# Notes on a Nanobody Interface: HepT-like Ribonuclease Domain-Containing Protein

The target is the HepT-like ribonuclease domain-containing protein from Gammaproteobacteria.

Target sequence: MSDNAYITLLRLSLSQYQAELGKLRQLLSQRALSNLEYRAAERTLQASIGACIGIAKHWAKALAGHSPQDAYQAFEILCQRGAQPDDELSGGVK

Starting nanobody, numbered sequentially along the chain: EVQLVESGGGLVQPGGSLRLSCAASGRTFSVNIMGWFRQAPGQEREFVALINLIIGKTDYSDSAKGRFTISRDNAKNTVYLQMNSLKPEDTGVYFCAAFEDGNPDLSYWGQGTQVTVSS

Predicted structure:
């Protein structure tokens, strides 16, 4: 439906992940994390990485006109298109 | 893959309440984020609320804070939007959305449910 809605939710989710990791970092400055807290940090970090990959795929799709198969291909497209002035391939989203 | 069906919309007077439901079916285990957007005639679709299924956190637009509550069923296939203290400005079509992190092609939307707040 709307590419802006996907990015809006991902940005908000990244902000939530940053806040959660910040709380855990604050706790770590005071004491060792419990196993539960450590698992929450791992899960939140994994989700943060997934969100970043989603943004990269979204951007690569806009540049290439087709969906990349995986994160590696998405970043490859971004690197190749980043070296070229490809304004017209951005789908008029300037 | 994932189908979303909204319900619960209708006509209500200012100050009234409505509860919207979004039933998800299909391959829902990979959905990480669900949320609500709304669109008034002649306006762009705007964010209302989200629930992050990974860390259990919610977030709201400024206009929704304090009046709306997003929640989920323990079975995790249905998300609700409880709307209290409704105002005419809340009028619009409310869309449920579901997203998988890491794959923008797996963004799912319902058809929308109309909410009208009017005297």
């Amino acid at each position: 439906m709307s590419d802006n809605a996907y990015i809006t939710l991902l940005r908000l989710s990244l902000s939530q992940y940053q806040a959660e990791l910040g709380k855990l970092r604050q706790l770590l400055s005071q004491r060792a994390l419990s196993n539960l807290e450590y698992r929450a940090a791992e899960r939140t970090l994994q989700a943060s990485i997934g969100a970043c990959i989603g943004i990269a795929k979204h951007w690569a799709k806009a540049l290439a006109g087709h969906s990349p198969q995986d994160a590696y291909q998405a970043f490859e497209i971004l690197c190749q298109r980043g070296a070229q002035p490809d304004d017209e391939l951005s789908g008029g989203v300037k | 893959e994932v189908q979303l069906v909204e319900s619960g919309g209708g006509l209500v007077q200012p100050g009234g309440s409505l509860r919207l439901s979004c039933a998800a079916s299909g391959r829902t285990f990979s959905v990480n984020i669900m949320g609500w957007f709304r669109q008034a005639p002649g306006q762009e679709r705007e964010f209302v609320a989200l629930i992050n299924l990974i860390i259990g956190k919610t977030d709201y637009s400024d206009s929704a804070k304090g009046r709306f509550t997003i929640s989920r069923d323990n079975a995790k296939n249905t998300v609700y939007l409880q709307m209290n203290s409704l105002k005419p400005e809340d009028t619009g079509v409310y869309f449920c959305a579901a997203f998988e992190d890491g794959n923008p092609d797996l963004s799912y939307w319902g058809q929308g449910t109309q909410v009208t707040v009017s005297s």

Every structure and every binding outcome in these notes is the output of a structure prediction model; none is a laboratory measurement.

## CDR2 and CDR3: first substitutions

L50D + D101E — predicted call: worse. Position 50 is in CDR2, where aspartate replaces a large greasy side chain with a small charged one. Position 101 is in CDR3, where glutamate keeps the negative charge and adds length. The starting design has no trustworthy predicted placement on the target, and neither does this mutant, so no contacts can be compared. The change at 50 is the more drastic chemically, but the pair is not tested apart. The starting design remains the working design.

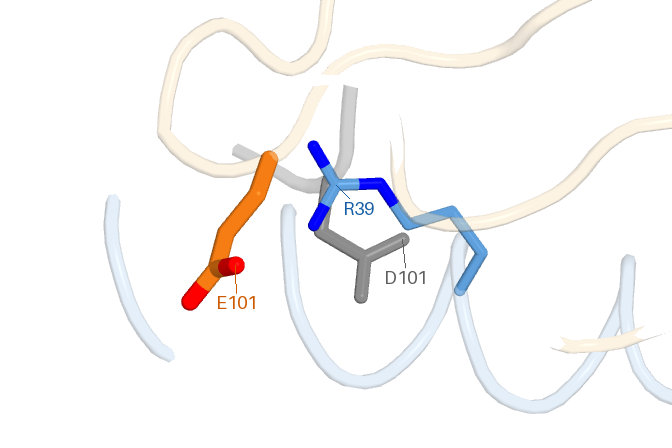
Close-up of D101E, the old binder laid onto the new pose, with the old side chain in gray, the new one in orange and target residue R39 in blue. These views use one predicted model apiece and draw its polar contacts as dashes; the text goes by what most predictions agree on, which may be fewer bonds.

Bottom line on I33V + D59P: binding is predicted to be unaffected. Valine at 33, in CDR1, is isoleucine with one carbon fewer, still greasy and branched. Proline at 59, late in CDR2, is a bigger change: it removes a negative charge and stiffens the chain. With no reliable pose before or after, the model offers no contact to explain the tie. The mild change at 33 is at least consistent with it. Neither substitution is carried forward.

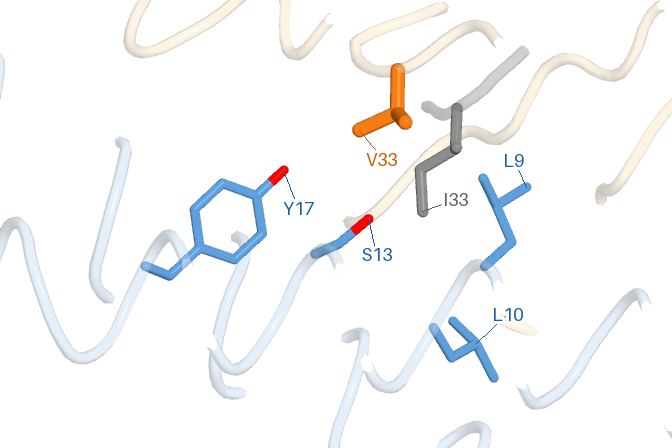
Close-up of I33V, with target residues L9, L10, S13 and Y17.

Relative to the working design, L50R + N52A is predicted to bind worse. Both positions are in CDR2. Arginine at 50 puts a long positive chain where leucine was, and alanine at 52 strips asparagine of its polar amide. The interface is again not resolved with any confidence. An inference from chemistry alone is that the mutant gives up greasy surface at one position and hydrogen-bonding ability at the other, though which loss matters cannot be read from a pair. The working design stays as it was.

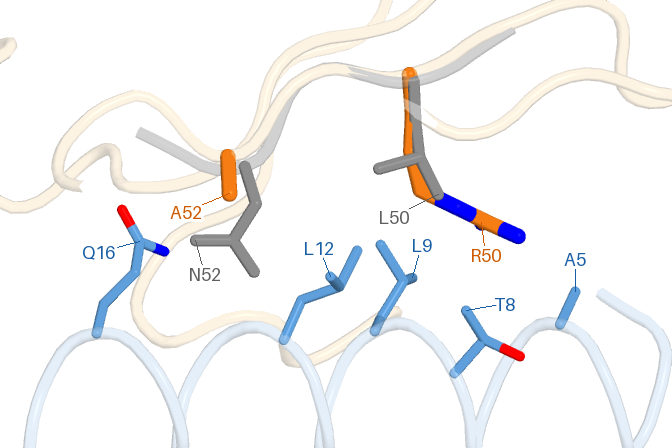
Close-up of L50R and N52A, the old binder laid onto the new pose, with target residues A5, T8, L9, L12 and Q16.

Against the target, the D59F + F99W + P104F + D105L form is predicted to perform worse than the working design. One substitution is in CDR2 and three are in CDR3. Two aspartates become greasy, a phenylalanine becomes the larger tryptophan, and a compact proline becomes a flat aromatic ring. Taken together, the binder loses charge and gains bulk. That may be a poor trade here, but four simultaneous changes without a dependable pose leave the cause open. None is kept.

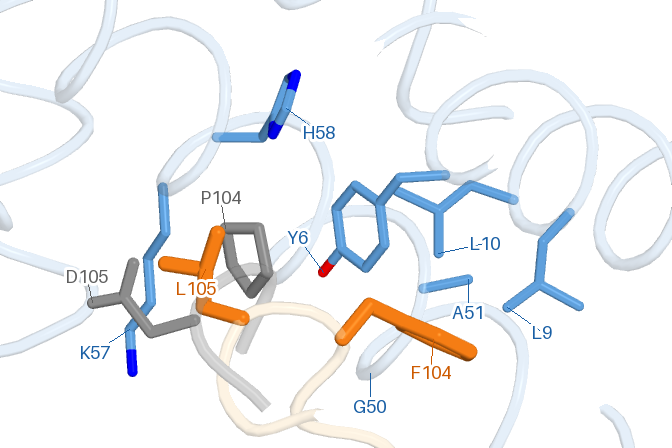
Close-up of P104F and D105L, with target residues Y6, L9, L10, G50, A51, K57 and H58.

## CDR1, CDR2 and CDR3 in combination

N32S + G102P is predicted to leave the binder binding the target just as tightly. Serine at 32, in CDR1, is smaller than asparagine but still polar. Proline at 102, in CDR3, replaces the most flexible residue with the most rigid one, so a visible effect would not be surprising. None is predicted. Because the pose is uncertain on both sides of the comparison, the result says little about what either residue does at the interface. The working design is unchanged.

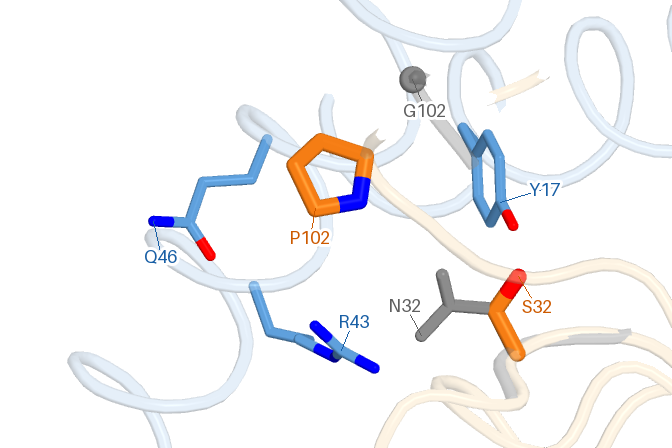
Close-up of G102P and N32S, the old binder laid onto the new pose, with target residues Y17, R43 and Q46.

I33S + I54K + K57R + P104F — predicted call: worse. Here two isoleucines, one in CDR1 and one in CDR2, become polar or charged. K57R, also in CDR2, keeps its positive charge, and phenylalanine is placed at 104 in CDR3. The contacts are once more too uncertain to use. A reasonable inference is that losing two greasy side chains weakens packing, but the mutant cannot show how the blame divides. Nothing is carried forward.

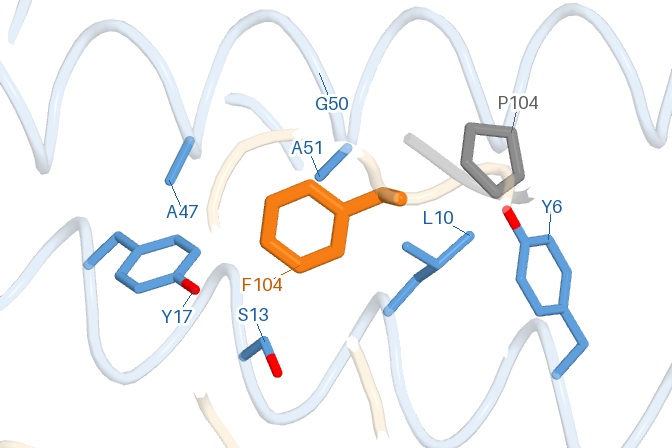
Close-up of P104F, the old binder laid onto the new pose, with target residues Y6, L10, S13, Y17, A47, G50 and A51.

Bottom line on G102H + P104V: binding is predicted to be unaffected. Both positions are in CDR3. Histidine gives position 102 a sizeable ring where glycine has no side chain at all, while valine at 104 stays compact and greasy like proline. The model does not settle on a pose it trusts, so the contacts cannot say whether the two changes are harmless or offset each other. The working design continues without them.

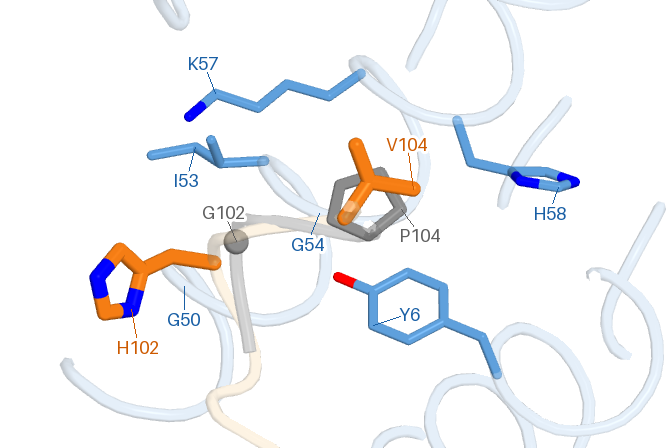
Close-up of P104V and G102H, with target residues Y6, G50, I53, G54, K57 and H58.

Relative to the working design, D59N + E100D is predicted to bind about the same. Asparagine at 59, in CDR2, is nearly the same size as aspartate but uncharged. Aspartate at 100, in CDR3, keeps the charge of glutamate on a shorter chain. Both changes are conservative in shape, which fits the tie, although no reliable contacts are available to confirm it. Neither is adopted.

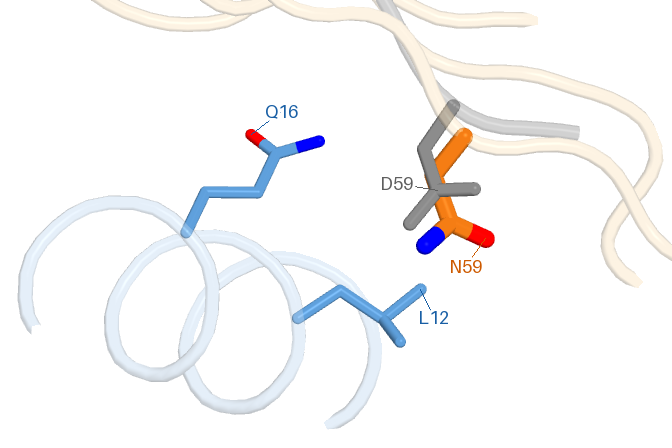
Close-up of D59N, with target residues L12 and Q16.

Against the target, the G102L + S107V form is predicted to perform on a par with the working design. Both substitutions are in CDR3, and both add greasy bulk: leucine in place of glycine, valine in place of serine. Extra greasy surface helps only when it has something to pack against. With the placement on the target unresolved, there is no evidence that either side chain finds such a partner. The starting sequence is still the working design.

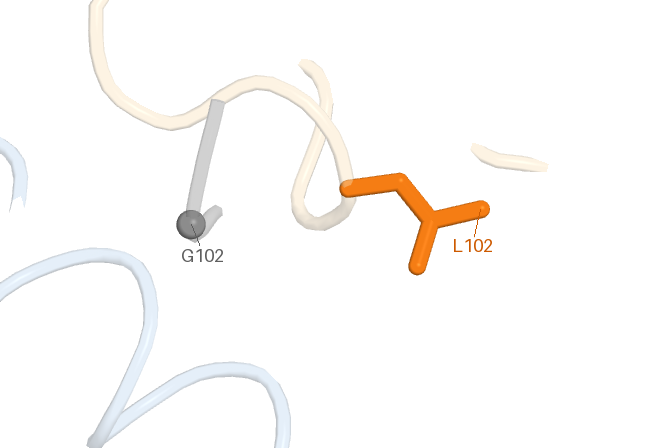
Close-up of G102L, the old binder laid onto the new pose; no target residue is close enough to be drawn.

## Positions 57 and 103, and their neighbors

K57R + N103D is predicted to leave the binder binding the target more tightly. The mutant also gives the first pose confident enough to read. R57, in CDR2, packs against the target's Q16, though it sits near the target's K23, which carries the same charge. D103, in CDR3, makes only light contact with the target's Y6 and G54. These contacts are too modest to account clearly for the gain, and the pair is not separated. Both substitutions enter the working design.

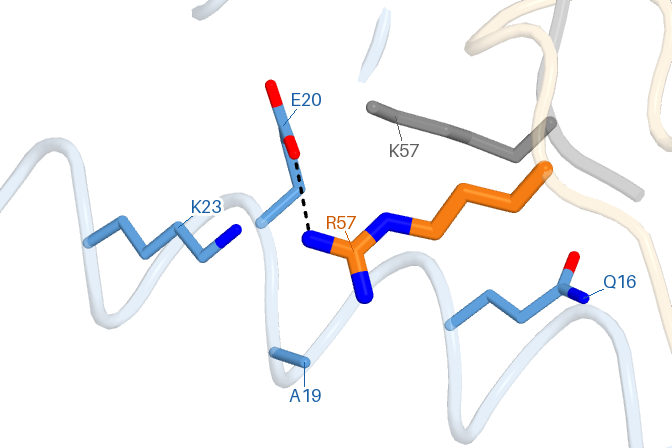
Close-up of K57R, with target residues Q16, A19, E20 and K23.

N52E + I54V + D103I + S107T — predicted call: far worse. In the working design, N52 hydrogen-bonds to the target's Q16 and Y17 and packs on Y17. Its CDR2 neighbor I54 packs on the target's R43 and A47. In CDR3, D103 makes its light contact with Y6 and G54, while S107 has no lasting contact. The mutant loses the confident pose altogether. Replacing the neutral amide of N52 with a charged group may upset its hydrogen bonds, but four changes share this result. The working design keeps R57 and D103.

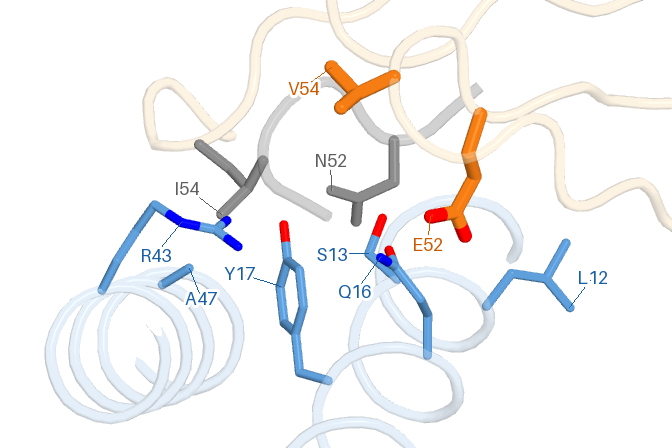
Close-up of N52E and I54V, with target residues L12, S13, Q16, Y17, R43 and A47.

Bottom line on I33S + D105S: poorer binding is predicted. I33 in CDR1 packs on the target's L9 and S13. D105 in CDR3 forms a salt bridge with the target's K61 and a hydrogen bond to S67. Serine is a weak substitute for both: it has little greasy surface, and it has no charge with which to keep a salt bridge. That is a likely reason for the drop, though the two losses are not weighed separately and the mutant's own pose is unclear. Neither change is kept.

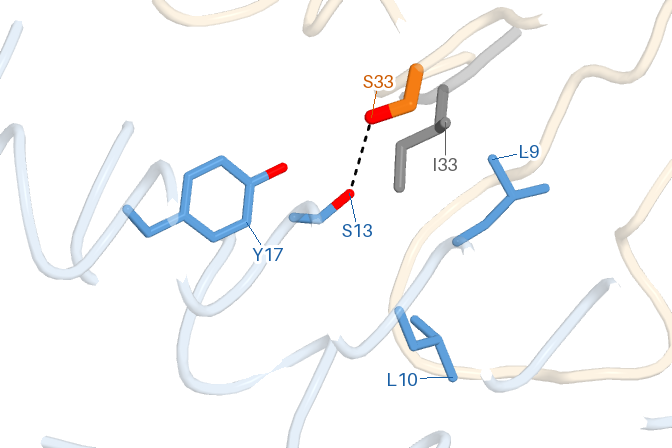
Close-up of I33S, with target residues L9, L10, S13 and Y17.

Relative to the working design, L50V + N52H + F99Q + G102Q is predicted to bind far worse. Before the change, L50 in CDR2 packs on the target's L9 and L12, and N52 holds its hydrogen bonds to Q16 and Y17. In CDR3, F99 packs on Y6 and L9, and G102 pairs backbone to backbone with the target's G50. Afterward no confident pose remains. Trimming L50 and making F99 polar would both be expected to reduce greasy contact, but the combination hides each share. The working design stands.

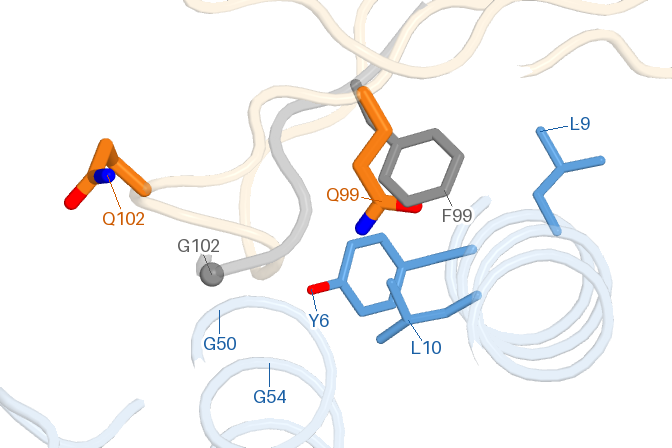
Close-up of F99Q and G102Q, the variant laid onto the earlier design's pose, with target residues Y6, L9, L10, G50 and G54.

Against the target, the R57K + D103S form is predicted to perform worse than the working design. The first substitution restores the original lysine in CDR2; the second puts an uncharged serine in CDR3. R57 had been packing on the target's Q16, and D103 had been in light contact with Y6 and G54. Lysine keeps the positive charge but lacks arginine's broad, flat end group, which may cost some packing. The result agrees with the earlier gain from R57 and D103 together, and it still does not separate them. Both stay.

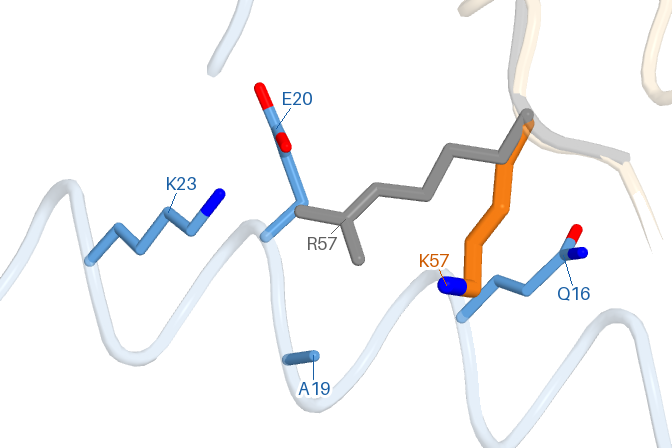
Close-up of R57K, the variant laid onto the earlier design's pose, with target residues Q16, A19, E20 and K23.

## Positions 33 and 101

I33V + D101N is predicted to leave the binder binding the target more tightly. V33 keeps its packing on the target's L9 but gives up S13. The richer change is in CDR3. D101 had only packed on the target's G50 and A51. N101 keeps those contacts, adds packing on L10, and hydrogen-bonds through its side chain to Y17 and to the backbone of A47. Its own backbone also bonds to Y6 and to the backbone of G54. Nearby, P104 now packs on G54. A neutral amide may suit this polar spot better than a negative charge, though V33 arrives in the same step. Both substitutions join the working design.

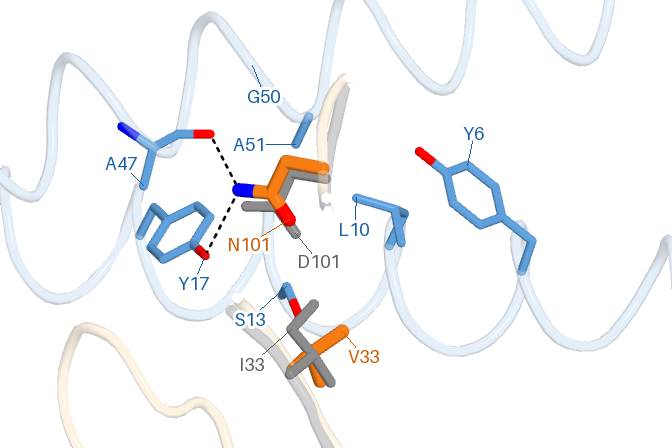
Close-up of D101N and I33V, with target residues Y6, L10, S13, Y17, A47, G50 and A51.

## Positions 30, 54, 104 and 106

S30G + I54L — predicted call: far worse. Position 30, in CDR1, has no lasting target contact with either residue. At 54, in CDR2, isoleucine packs on the target's Y17 and A47, while leucine keeps Y17 and exchanges A47 for R43. That looks like a mild change. Elsewhere, the backbone hydrogen bond from N101 to Y6 disappears, as does the packing of P104 on H58. These losses point in the right direction but do not clearly explain so large a drop. The working design returns to S30 and I54.

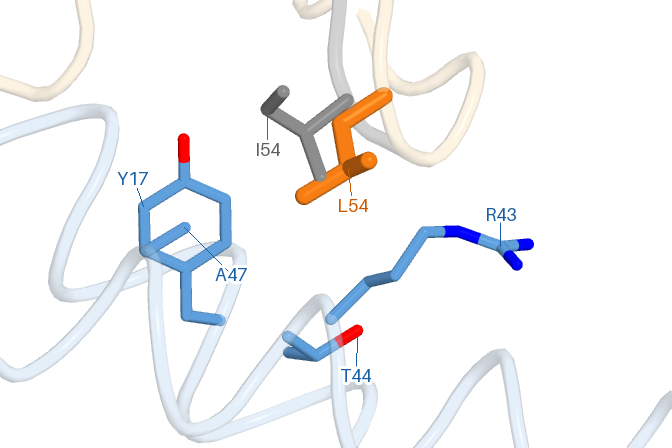
Close-up of I54L, with target residues Y17, R43, T44 and A47.

Bottom line on S30G + I54L + P104Q + L106A: far better binding is predicted. This is the previous mutant plus two CDR3 substitutions, so the reversal belongs to P104Q and L106A acting jointly in that background. Position 106 touches nothing lasting before or after. P104 had packed on the target's Y6, G54, K57 and H58; Q104 keeps K57 and H58 and gains a hydrogen bond to S67, which a proline side chain cannot make.

The whole pose also shifts. V33 reaches Y6, while L50 and the framework residue F47 pack on the target's A5. In exchange, F37 loses A5 and L9, and F47 loses T8. With so much moving, the new hydrogen bond is only a partial explanation. All four substitutions enter the working design.

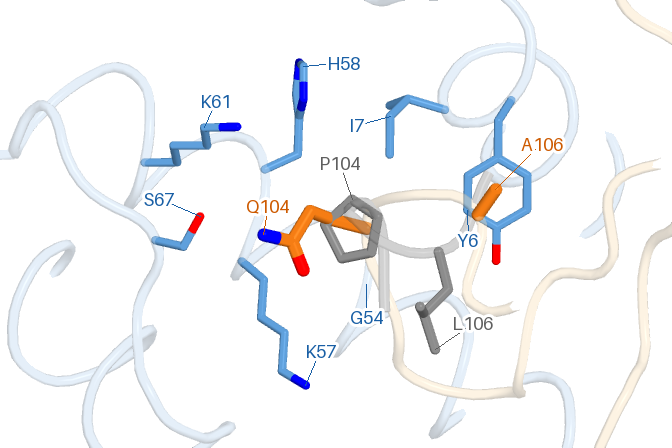
Close-up of P104Q and L106A, with target residues Y6, I7, G54, K57, H58, K61 and S67.

## CDR2 and CDR3 in the shifted pose

Relative to the working design, R57K + N101G is predicted to bind far worse. In the shifted pose, R57 lies on the target's L9 and L12 rather than on Q16. N101 uses its side chain to hydrogen-bond to the backbone of Q46, and it also packs on G50. Glycine has no side chain, so it cannot make that hydrogen bond, a likely contributor to the loss. The return to lysine may contribute too, and the mutant's uncertain pose does not settle the matter. R57 and N101 are retained.

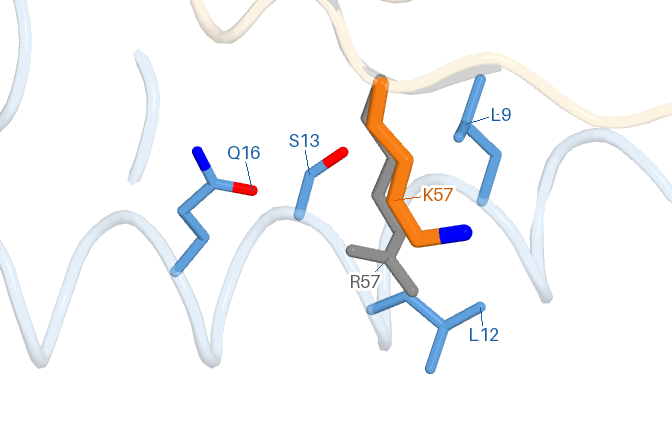
Close-up of R57K, the variant laid onto the earlier design's pose, with target residues L9, L12, S13 and Q16.

Against the target, the N32S + N101D + G102P + Q104F form is predicted to perform far worse than the working design. N32 in CDR1 only grazes the target's A47, but the three CDR3 positions are busy. N101 bonds to the backbone of Q46 and packs on G50. G102 makes backbone hydrogen bonds to G50 and K57. Q104 packs on K57 and H58 and bonds to S67. Phenylalanine at 104 could still pack, but its side chain cannot form the hydrogen bond to S67. That is one plausible loss among several, and the mutant has no confident pose. The working design is unchanged.

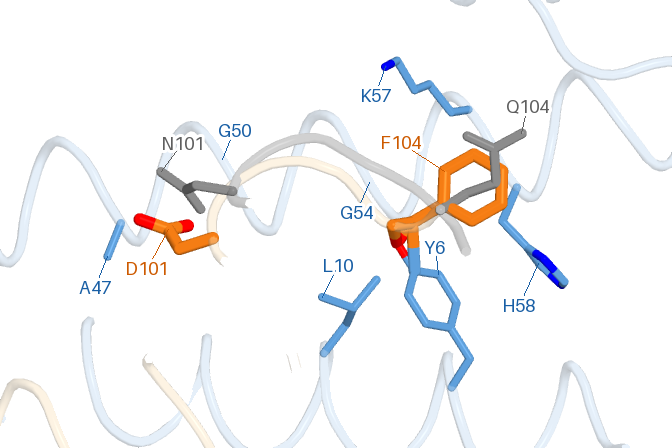
Close-up of Q104F and N101D, with target residues Y6, L10, A47, G50, G54, K57 and H58.

With the last mutant compared, the best design overall is the one carrying S30G, I33V, I54L, K57R, D101N, N103D, P104Q and L106A. It is predicted to bind far better than the starting nanobody, through an interface modelled with moderate confidence.

Final design: EVQLVESGGGLVQPGGSLRLSCAASGRTFGVNVMGWFRQAPGQEREFVALINLLIGRTDYSDSAKGRFTISRDNAKNTVYLQMNSLKPEDTGVYFCAAFENGDQDASYWGQGTQVTVSS

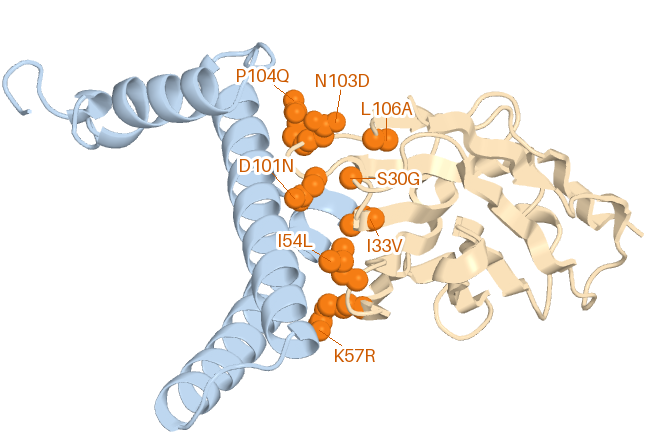
The whole final complex, with the target in pale blue, the binder in pale orange and the side chains that differ from the start as orange spheres.

## What this target wants from a binder

The predictions favor a greasy patch on the binder flanked by neutral polar groups. In the final pose, V33, L50 and F99 gather around the target's Y6, with V33 and L50 also reaching L9. Position 33 should stay greasy: valine and isoleucine both serve, while serine appears only in mutants predicted to be poorer. Leucine is the safest choice at 50, since aspartate, arginine and even valine all occur in losing combinations. F99 has a similar, equally unisolated case against tryptophan and glutamine. F47 and I55 also pack on the target, on A5 and on S13, Q16 and Y17 respectively, but neither was varied.

Around that patch, amides do well in the predictions. N52 hydrogen-bonds to the target's S13 and Y17, and alanine, glutamate and histidine there all accompany losses. N101 bonds to the backbone of Q46; aspartate and glycine both appear in mutants predicted to be much weaker. Q104 bonds to S67 and packs on K57 and H58, whereas phenylalanine at 104 appears only in losing mutants.

Charge needs careful placement. The predictions favor arginine over lysine at 57, where it now packs on L9 and L12, although every test of it included other changes. D103 forms a salt bridge with the target's K57 in the final pose, and its backbone bonds to Y6. D105 deserves caution: leucine and serine there both accompany losses, yet its earlier salt bridge with K61 is not among the final contacts.

Two lessons concern context. Glycine at 102 tolerates replacement in the starting design, but once its backbone is bonded to the target, mutants with glutamine or proline there are predicted to fare far worse. Leucine at 54 belongs to both a much poorer predicted mutant and the final design, so it should be judged together with 104 and 106. The advice the predictions support is to keep the greasy center, keep neutral amides at 52, 101 and 104, and avoid placing charge or bulk where those contacts form.